The starting design is a helical minibinder of 93 residues, and the modelling finds no settled way for it to sit on its target, a bacterial Imm33 domain-containing immunity protein.

Target sequence: MAKKIFKLSADEIVSFVPGYGGCIASDRITVDGAPVGYMYRDAPFRPEDSGWCFLAGDEDEAYMADETKHEVYDVNTIANYDPDIVPFLDAEEGSHFARDEDGIFQPVEEDDEEEGDD

Starting binder: SEELTKEFKKELKYLLREAKEQGKSSPSFKRKLRRQFLRIVLFAFLELGFKSVNEFAEYLKKNGKSSKQFMKKLWKDLKELAKEFGIELPEDQ

Co-folded model of the target and the binder:
């Protein structure tokens, strides 16, 4: 039933970037109200899947592994929560973006871990 | 159901084939595989007619099951399937 209480109700969602398809977003955005802080586009799983995933960027490994902390949304829905994603929606599969110190989304590498670094 | 398991297995085979092409033992590959596993599962819930992950979890709970146990079984099935492609996956957390 209504286990989650979303920050935006259905009548607060306007159609402003329709037609991108479905995406995954964490509850940090839609339930807790955090802005999108990290986003990436994977290969679409289904024709209606955009491949996008939107995160606040503070989700730890346990949160990311918990399927109950995520939902599938229309991309338009997440754009209503954070319009800053809109200029990036046509990015290629494999693209990753994170906000810099000024809060502006910048392309980032999928994995910034340095192996063999000393 | 058995038909659902076949569809999951088919999609997971595709994922494993692509993973093999990209390098199958790096830490970044394993994170990508887990990420895609979650994506497949979440979209499959919609194909089953559930409107949300929480609706699916409640359905399982009403039938004496847990979404955590369900996810563990799917990961185990992926691990066994990956062996057919020569890929050794870590144990589920």
């Amino acid at each position: 039933m209504a286990k989650k209480i979303f920050k935006l109700s259905a009548d607060e969602i306007v159609s402003f970037v329709p037609g991108y398809g479905g995406c995954i977003a964490s509850d940090r955005i839609t339930v807790d109200g955090a802005p999108v802080g990290y986003m990436y586009r994977d290969a679409p799983f289904r024709p209606e899947d955009s491949g996008w995933c939107f995160l606040a960027g503070d989700e730890d490994e346990a949160y990311m592994a918990d399927e109950t902390k995520h939902e599938v949304y229309d991309v338009n829905t997440i754009a209503n929560y954070d319009p800053d994603i809109v200029p990036f929606l046509d990015a290629e599969e494999g693209s990753h973006f994170a906000r810099d110190e000024d809060g502006i989304f910048q392309p980032v590498e999928e994995d910034d871990e340095e192996e063999g670094d000393d | 159901s058995e038909e659902l398991t076949k569809e999951f297995k088919k999609e997971l085979k595709y994922l494993l084939r692509e993973a093999k092409e990209q390098g199958k033992s790096s830490p970044s590959f394993k994170r990508k595989l887990r990420r895609q596993f979650l994506r497949i599962v979440l979209f499959a819930f919609l194909e089953l007619g559930f409107k949300s992950v929480n609706e699916f979890a409640e359905y399982l709970k009403k039938n004496g099951k847990s979404s955590k146990q369900f996810m563990k079984k799917l990961w185990k099935d992926l691990k066994e399937l990956a062996k057919e492609f020569g890929i050794e996956l870590p144990e589920d957390q």

Every structure and binding effect here is computed, and none is measured in a laboratory. Each round mutates the binder and compares it with the incumbent, the best design so far.

Round 1. R39K exchanges one positive side chain for another in helix 2, where Arg39 has no dependable contacts. How would you characterise its impact on the bound state?

Result: The bound state is predicted to be destabilised. Neither design docks convincingly, so no particular contact can be blamed.

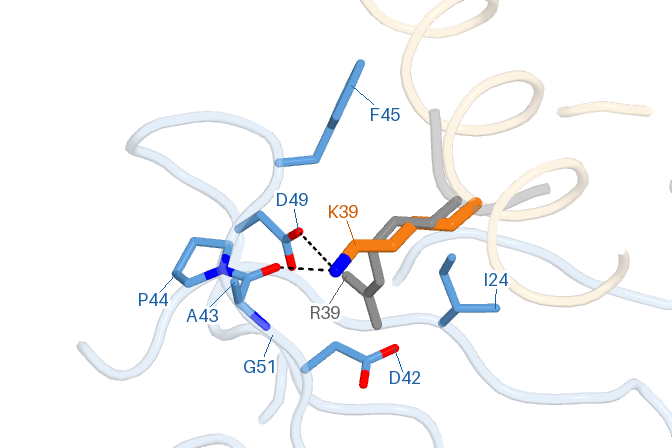
R39K near target Ile24, Asp42 and Asp49, with the old side chain gray, the new one orange and target residues blue. Throughout, dashed lines are the polar contacts of just the one model drawn; only those that persist from model to model count as bonds in the text.

Round 2. Is binding lost with K32G+L42E+S67Q, which alters two helix 2 positions and one in helix 4, all without known partners?

Result: Yes, predicted binding declines, and the pose stays uncertain. Glycine may weaken the helix and glutamate removes a hydrophobic side chain, but their effects cannot be separated.

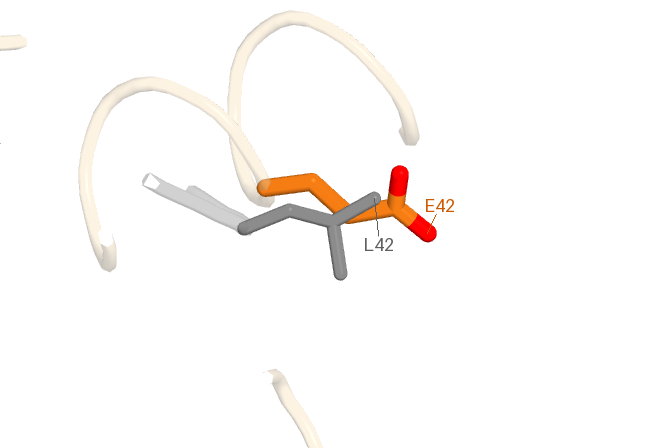
L42E, with the old binder laid onto the new pose and no target residue close enough to draw.

Round 3. Gln36, in helix 2, has no established partner. Does the less polar side chain of Q36M improve, impair or maintain binding?

Result: It likely impairs binding. Methionine brings no reliable pose, leaving the cause unclear.

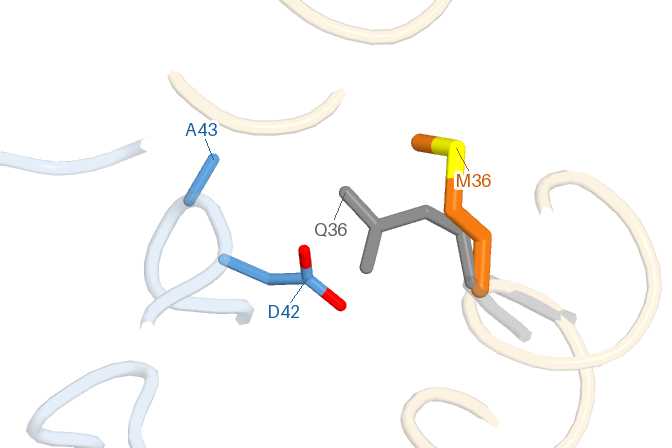
Q36M beside target Asp42 and Ala43.

Round 4. S28T+R31L+E58R changes two residues in helix 2 and reverses a charge in helix 3, none at a defined interface. What happens to the bound state?

Result: It is destabilised in the model, with no trustworthy placement to show why.

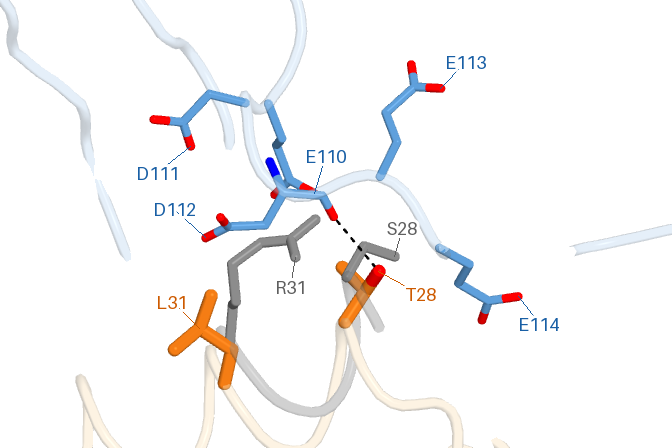
S28T and R31L near the target's acidic stretch from Glu110 to Glu114.

Round 5. Is binding lost with R31N+K32R+F43E, at helix 2 positions with no assigned contacts?

Result: Yes, computed binding falls, and docking remains unresolved. Trading an aromatic ring for an acid may be unhelpful against an acidic target, though that change is not tested alone.

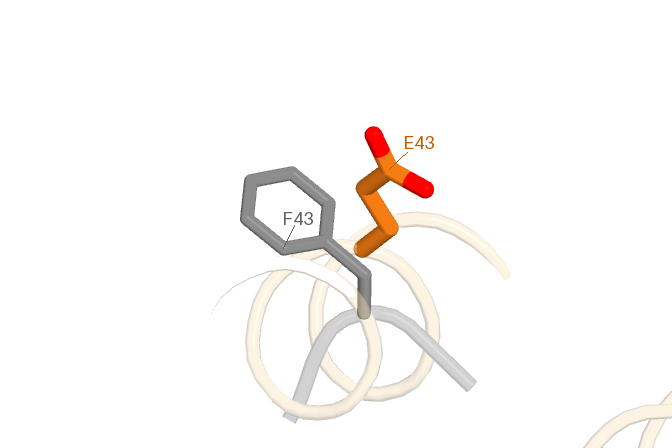
F43E, with the old binder laid onto the new pose and no target residue within drawing range.

Round 6. K32W+R39F+F43M replaces two positive residues with aromatics and a phenylalanine with methionine, all in helix 2 and without known partners. Is binding improved, impaired or maintained?

Result: Likely impaired. The added hydrophobic surface yields no convincing pose, and the lost positive charge may matter.

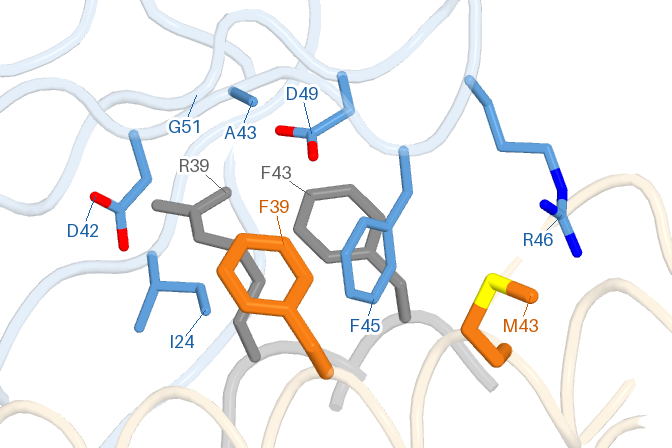
R39F and F43M near target Ile24, Phe45 and Asp49.

Round 7. R35P puts proline in helix 2, in place of an arginine with no settled contacts. How does the bound state respond?

Result: It is predicted to be less stable, and the pose is still in doubt. Proline lacks a backbone hydrogen-bond donor and may distort the helix.

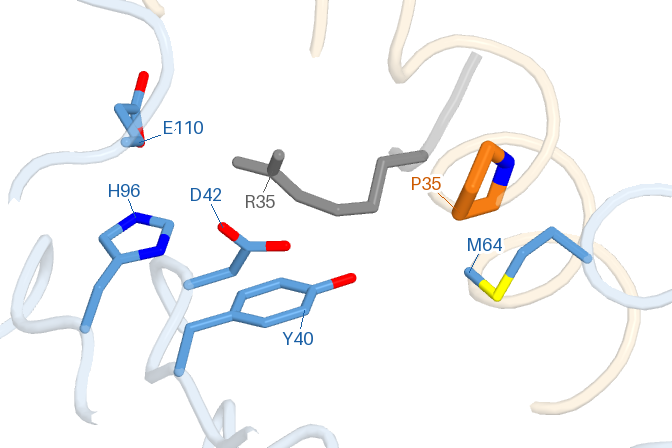
R35P near target Tyr40, Asp42 and Met64.

Round 8. Is binding lost with Q36R, which swaps the partnerless glutamine of helix 2 for a longer, positive side chain?

Result: No, predicted binding is gained, and a credible pose appears. Arg36 forms a salt bridge with target Asp42, hydrogen bonds to the backbone of Ala43 and Pro44, and rests against Ala43. Its charge and hydrogen-bond donors, which methionine lacked, probably anchor the helix to this loop. The variant becomes the incumbent.

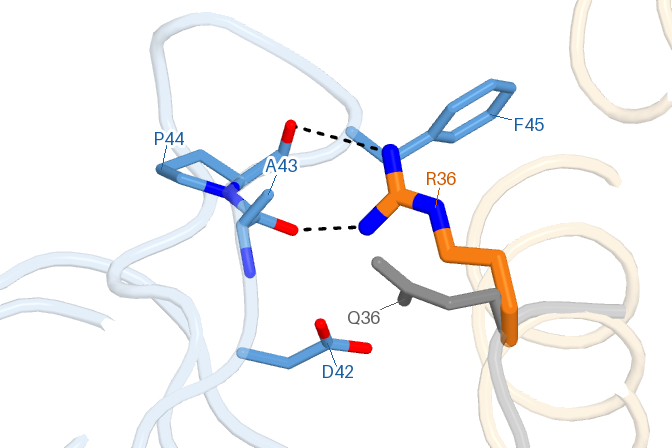
Q36R with target Asp42, Ala43, Pro44 and Phe45.

Round 9. R39H+I40L+L46A reworks helix 2. Arg39 lies against target Ile24, Asp49 and Gly51, forms salt bridges with Asp42 and Asp49, and hydrogen bonds to the Gly51 and Trp52 backbone. Ile40 touches target Phe45, and Leu46 touches Val72. Estimate whether binding is improved, impaired or maintained.

Result: Likely much improved, and all three mutations carry forward. His39 gives up the salt bridges and backbone bonds but keeps the packing, reaches target Cys53 and hydrogen bonds to Asp49. Leu40 still meets Phe45, while Ala46 has no lasting contact.

Elsewhere, binder Leu4 reaches target Phe45 and Lys32 pairs with Glu110. Arg36 loses its bond to Pro44, Phe43 leaves Phe45, and Glu47 loses a salt bridge to Arg46. A compact, polar ring may suit position 39, but no single mutation can take the credit.

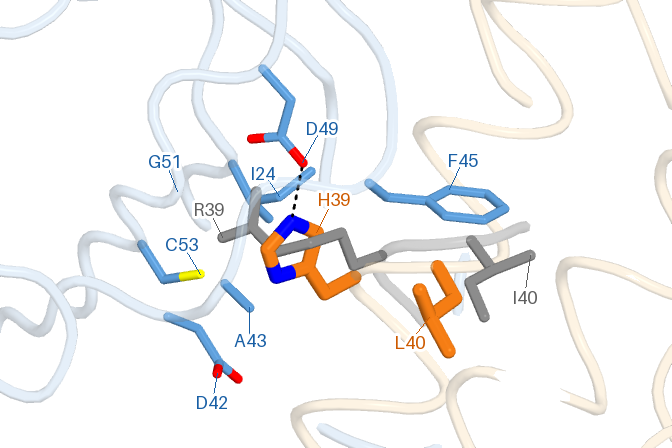
R39H and I40L among target Ile24, Phe45, Asp49 and Cys53.

Round 10. Asn54, in helix 3, hydrogen bonds to the backbone of target Ala2. What does N54R do to the bound state?

Result: The model has it strongly destabilised. Arg54 leans on target Met1 and Lys3 without that hydrogen bond. In this design, packing may not make up for the lost bond and a nearby like charge.

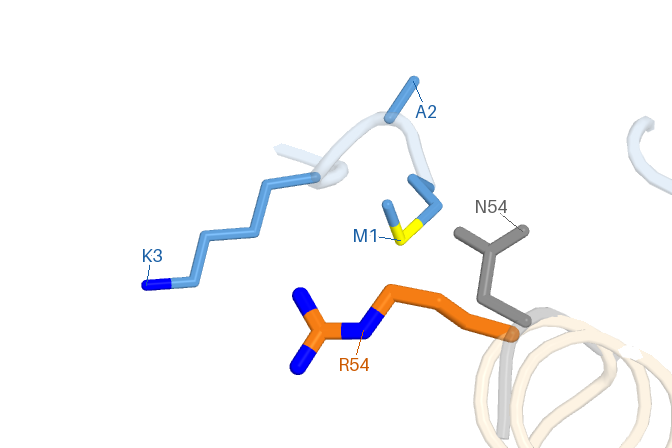
N54R beside target Met1, Ala2 and Lys3.

Round 11. In helix 2, Arg35 hydrogen bonds to target Tyr38 and lies against it and Tyr40. Leu40 touches Phe45, and Phe43 covers Gly22, Cys23, Ile24, Asp49 and Val72. Is binding lost with R35S+L40A+F43V?

Result: Yes, predicted binding drops steeply and the pose becomes unreliable. Shrinking all three side chains probably strips away too much packing, though their shares are unknown.

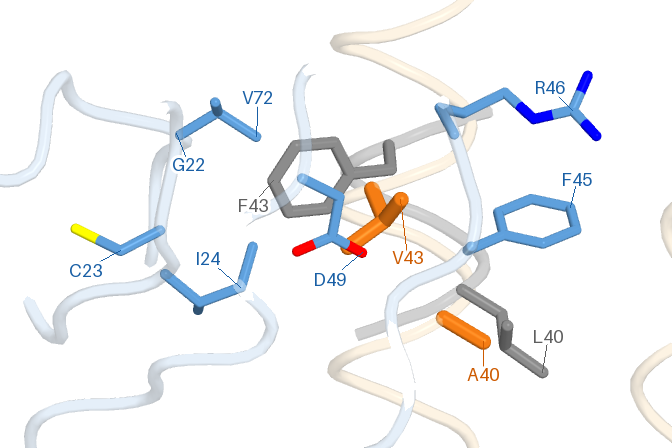
F43V and L40A, laid onto the earlier pose, near target Ile24, Phe45 and Val72.

Round 12. Leu42, in helix 2, nestles against target Ile24 and His70. Does L42A improve, impair or maintain binding?

Result: It likely impairs binding severely, and the binder no longer docks convincingly. Alanine's methyl group is presumably too short to fill the space.

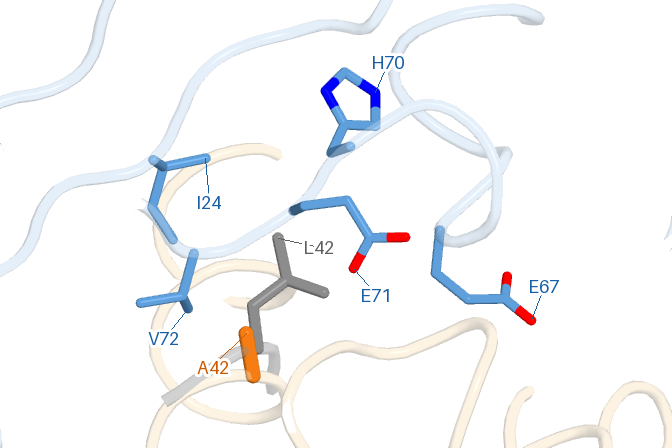
L42A, laid onto the earlier pose, near target Ile24, His70 and Val72.

Round 13. Glu7 in helix 1 grazes target Phe45 and Arg46, Arg31 in helix 2 brushes Asp111, and Met71 in helix 4 rests on Glu67. How would you characterise the impact of E7M+R31K+M71V?

Result: The computed bound state is greatly destabilised. Met7 skims Arg46, Lys31 forms a salt bridge with Glu113, and Val71 still meets Glu67. Binder Glu47 regains its salt bridge with Arg46, while Leu4 leaves Phe45. These shifts do not readily explain so large a loss.

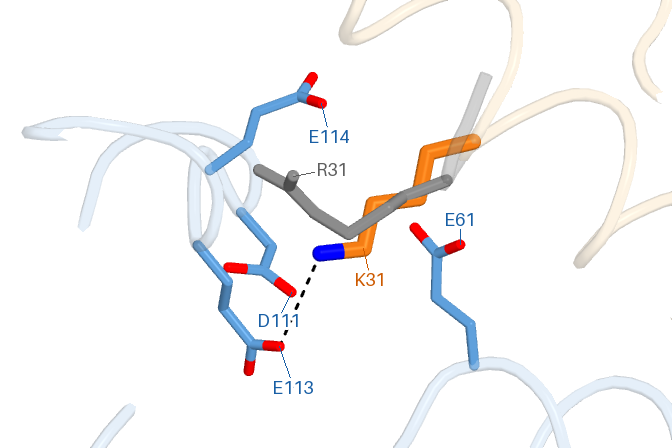
R31K near target Asp111, Glu113 and Glu114.

Round 14. Is binding lost with L42Y, which puts an aromatic ring where leucine meets target Ile24 and His70?

Result: Yes, modelled binding falls sharply and no reliable pose survives. Tyrosine is probably too bulky. Taken with the alanine variant, this suggests a site that fits leucine closely.

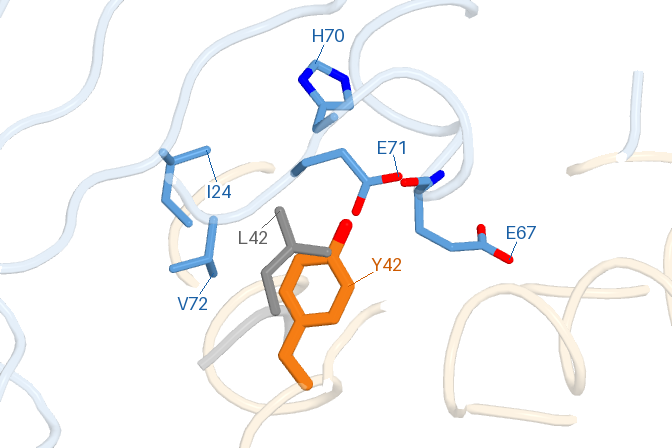
L42Y, laid onto the earlier pose, near target Ile24, Glu67 and His70.

Round 15. Phe43 in helix 2 covers target Gly22, Cys23, Ile24, Asp49 and Val72. Asn54 in helix 3 bonds to the Ala2 backbone, and Ser67 in helix 4 only skims Glu67. Estimate whether F43W+N54R+S67L improves, impairs or maintains binding.

Result: It likely improves binding, and becomes the incumbent. Trp43 leaves Cys23 but extends to Phe45, Arg46 and Glu48, and hydrogen bonds to Asp49. Leu67 settles against Glu67. Arg54 again touches Met1 and Lys3, now with a hydrogen bond to the Met1 backbone. Binder Val53 also reaches Met1, and Glu47 pairs with Arg46.

Tryptophan's broad ring and hydrogen-bond donor plausibly suit this partly polar patch. Since N54R alone was predicted to be harmful, the other mutations probably outweigh it or change its setting.

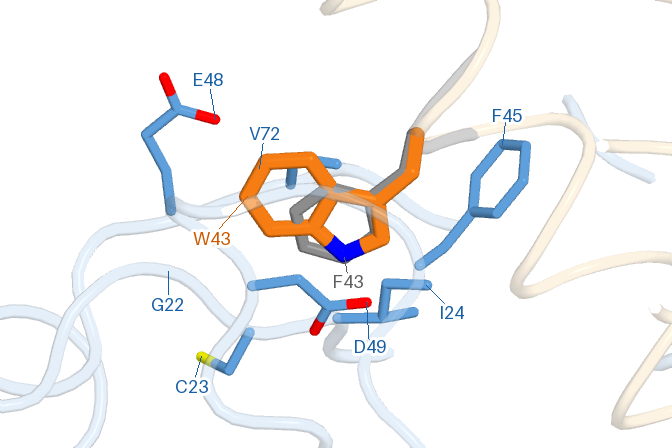
F43W among target Ile24, Phe45, Asp49 and Val72.

Round 16. Glu11, in helix 1, lies against target Phe45. How does E11A affect the bound state?

Result: It is predicted to be destabilised. Ala11 makes no lasting contact, and binder Leu4 and Glu7 also leave Phe45. Arg36 shifts its packing from Ala43 to Phe45, Arg35 bonds to Tyr40, and Leu38 reaches Ala65. These gains apparently fail to offset helix 1 losing its hold on the ring.

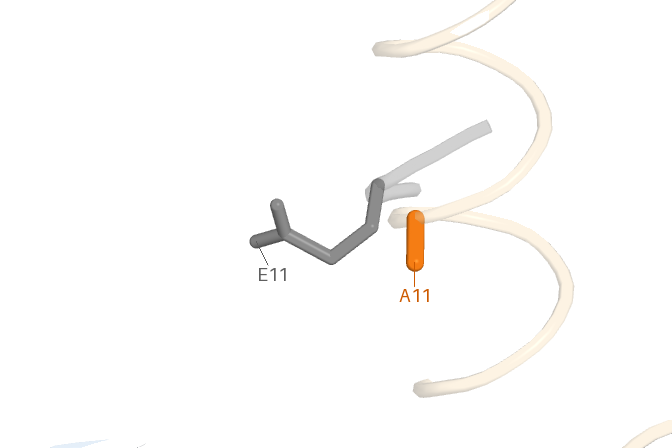
E11A, with the old binder laid onto the new pose and no target residue near enough to show.

Round 17. Leu81, in helix 4, has no steady contact with the target. Is binding lost with L81V?

Result: Yes, predicted binding declines heavily. Val81 makes no steady contact either, so the interface offers no explanation. A smaller, beta-branched residue may unsettle the binder's own fold.

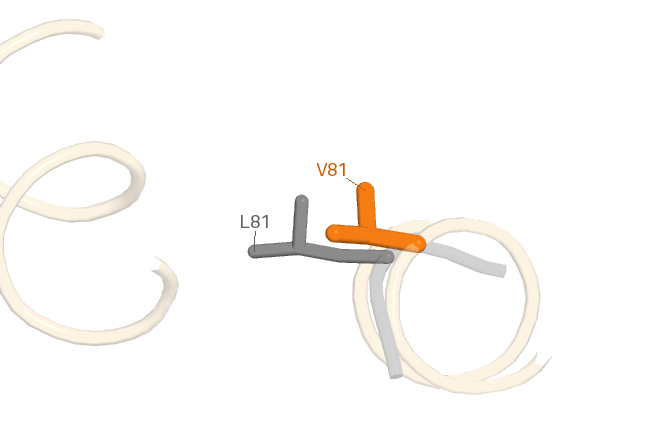
L81V, with no target residue close enough to draw.

The best design overall comes from round 15 and carries Q36R+R39H+I40L+F43W+L46A+N54R+S67L. It has a confidently modelled interface and is predicted to bind far better than the start.

Final binder: SEELTKEFKKELKYLLREAKEQGKSSPSFKRKLRRRFLHLVLWAFAELGFKSVREFAEYLKKNGKSLKQFMKKLWKDLKELAKEFGIELPEDQ

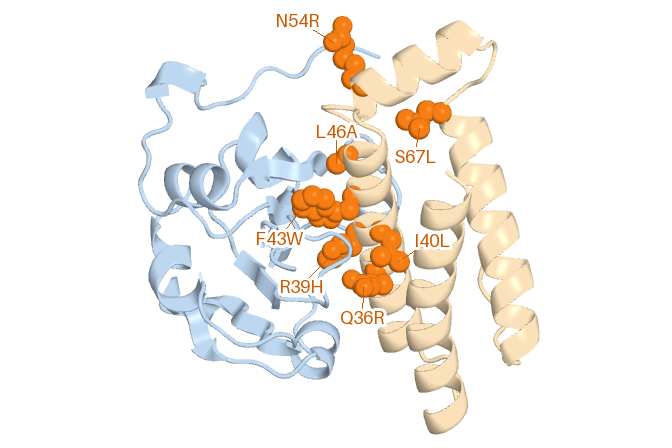
The final complex, with the target pale blue, the binder pale orange and side chains that differ from the start as orange spheres.

The predictions favor a binder whose second helix carries the interface: arginine at 36 for target Asp42 and the neighbouring backbone, and leucine at 42 against Ile24 and His70. They also favor histidine at 39 and tryptophan at 43, rings that pack on Ile24 and hydrogen bond to Asp49, although each is tested only in combination.

Around this centre, the favored design surrounds target Phe45 with Leu4, Glu7, Glu11 and Leu40, and lays Arg35 on Tyr40. Binder Lys32 pairs with target Glu110, Glu7 and Glu47 pair with Arg46, and Leu67 and Met71 rest on Glu67. The predictions argue against alanine or tyrosine at 42, proline at 35, shrinking 35, 40 and 43 together, and introducing Arg54 on its own. They also discourage trimming Glu11 or Leu81, even though the latter has no steady contact with the target.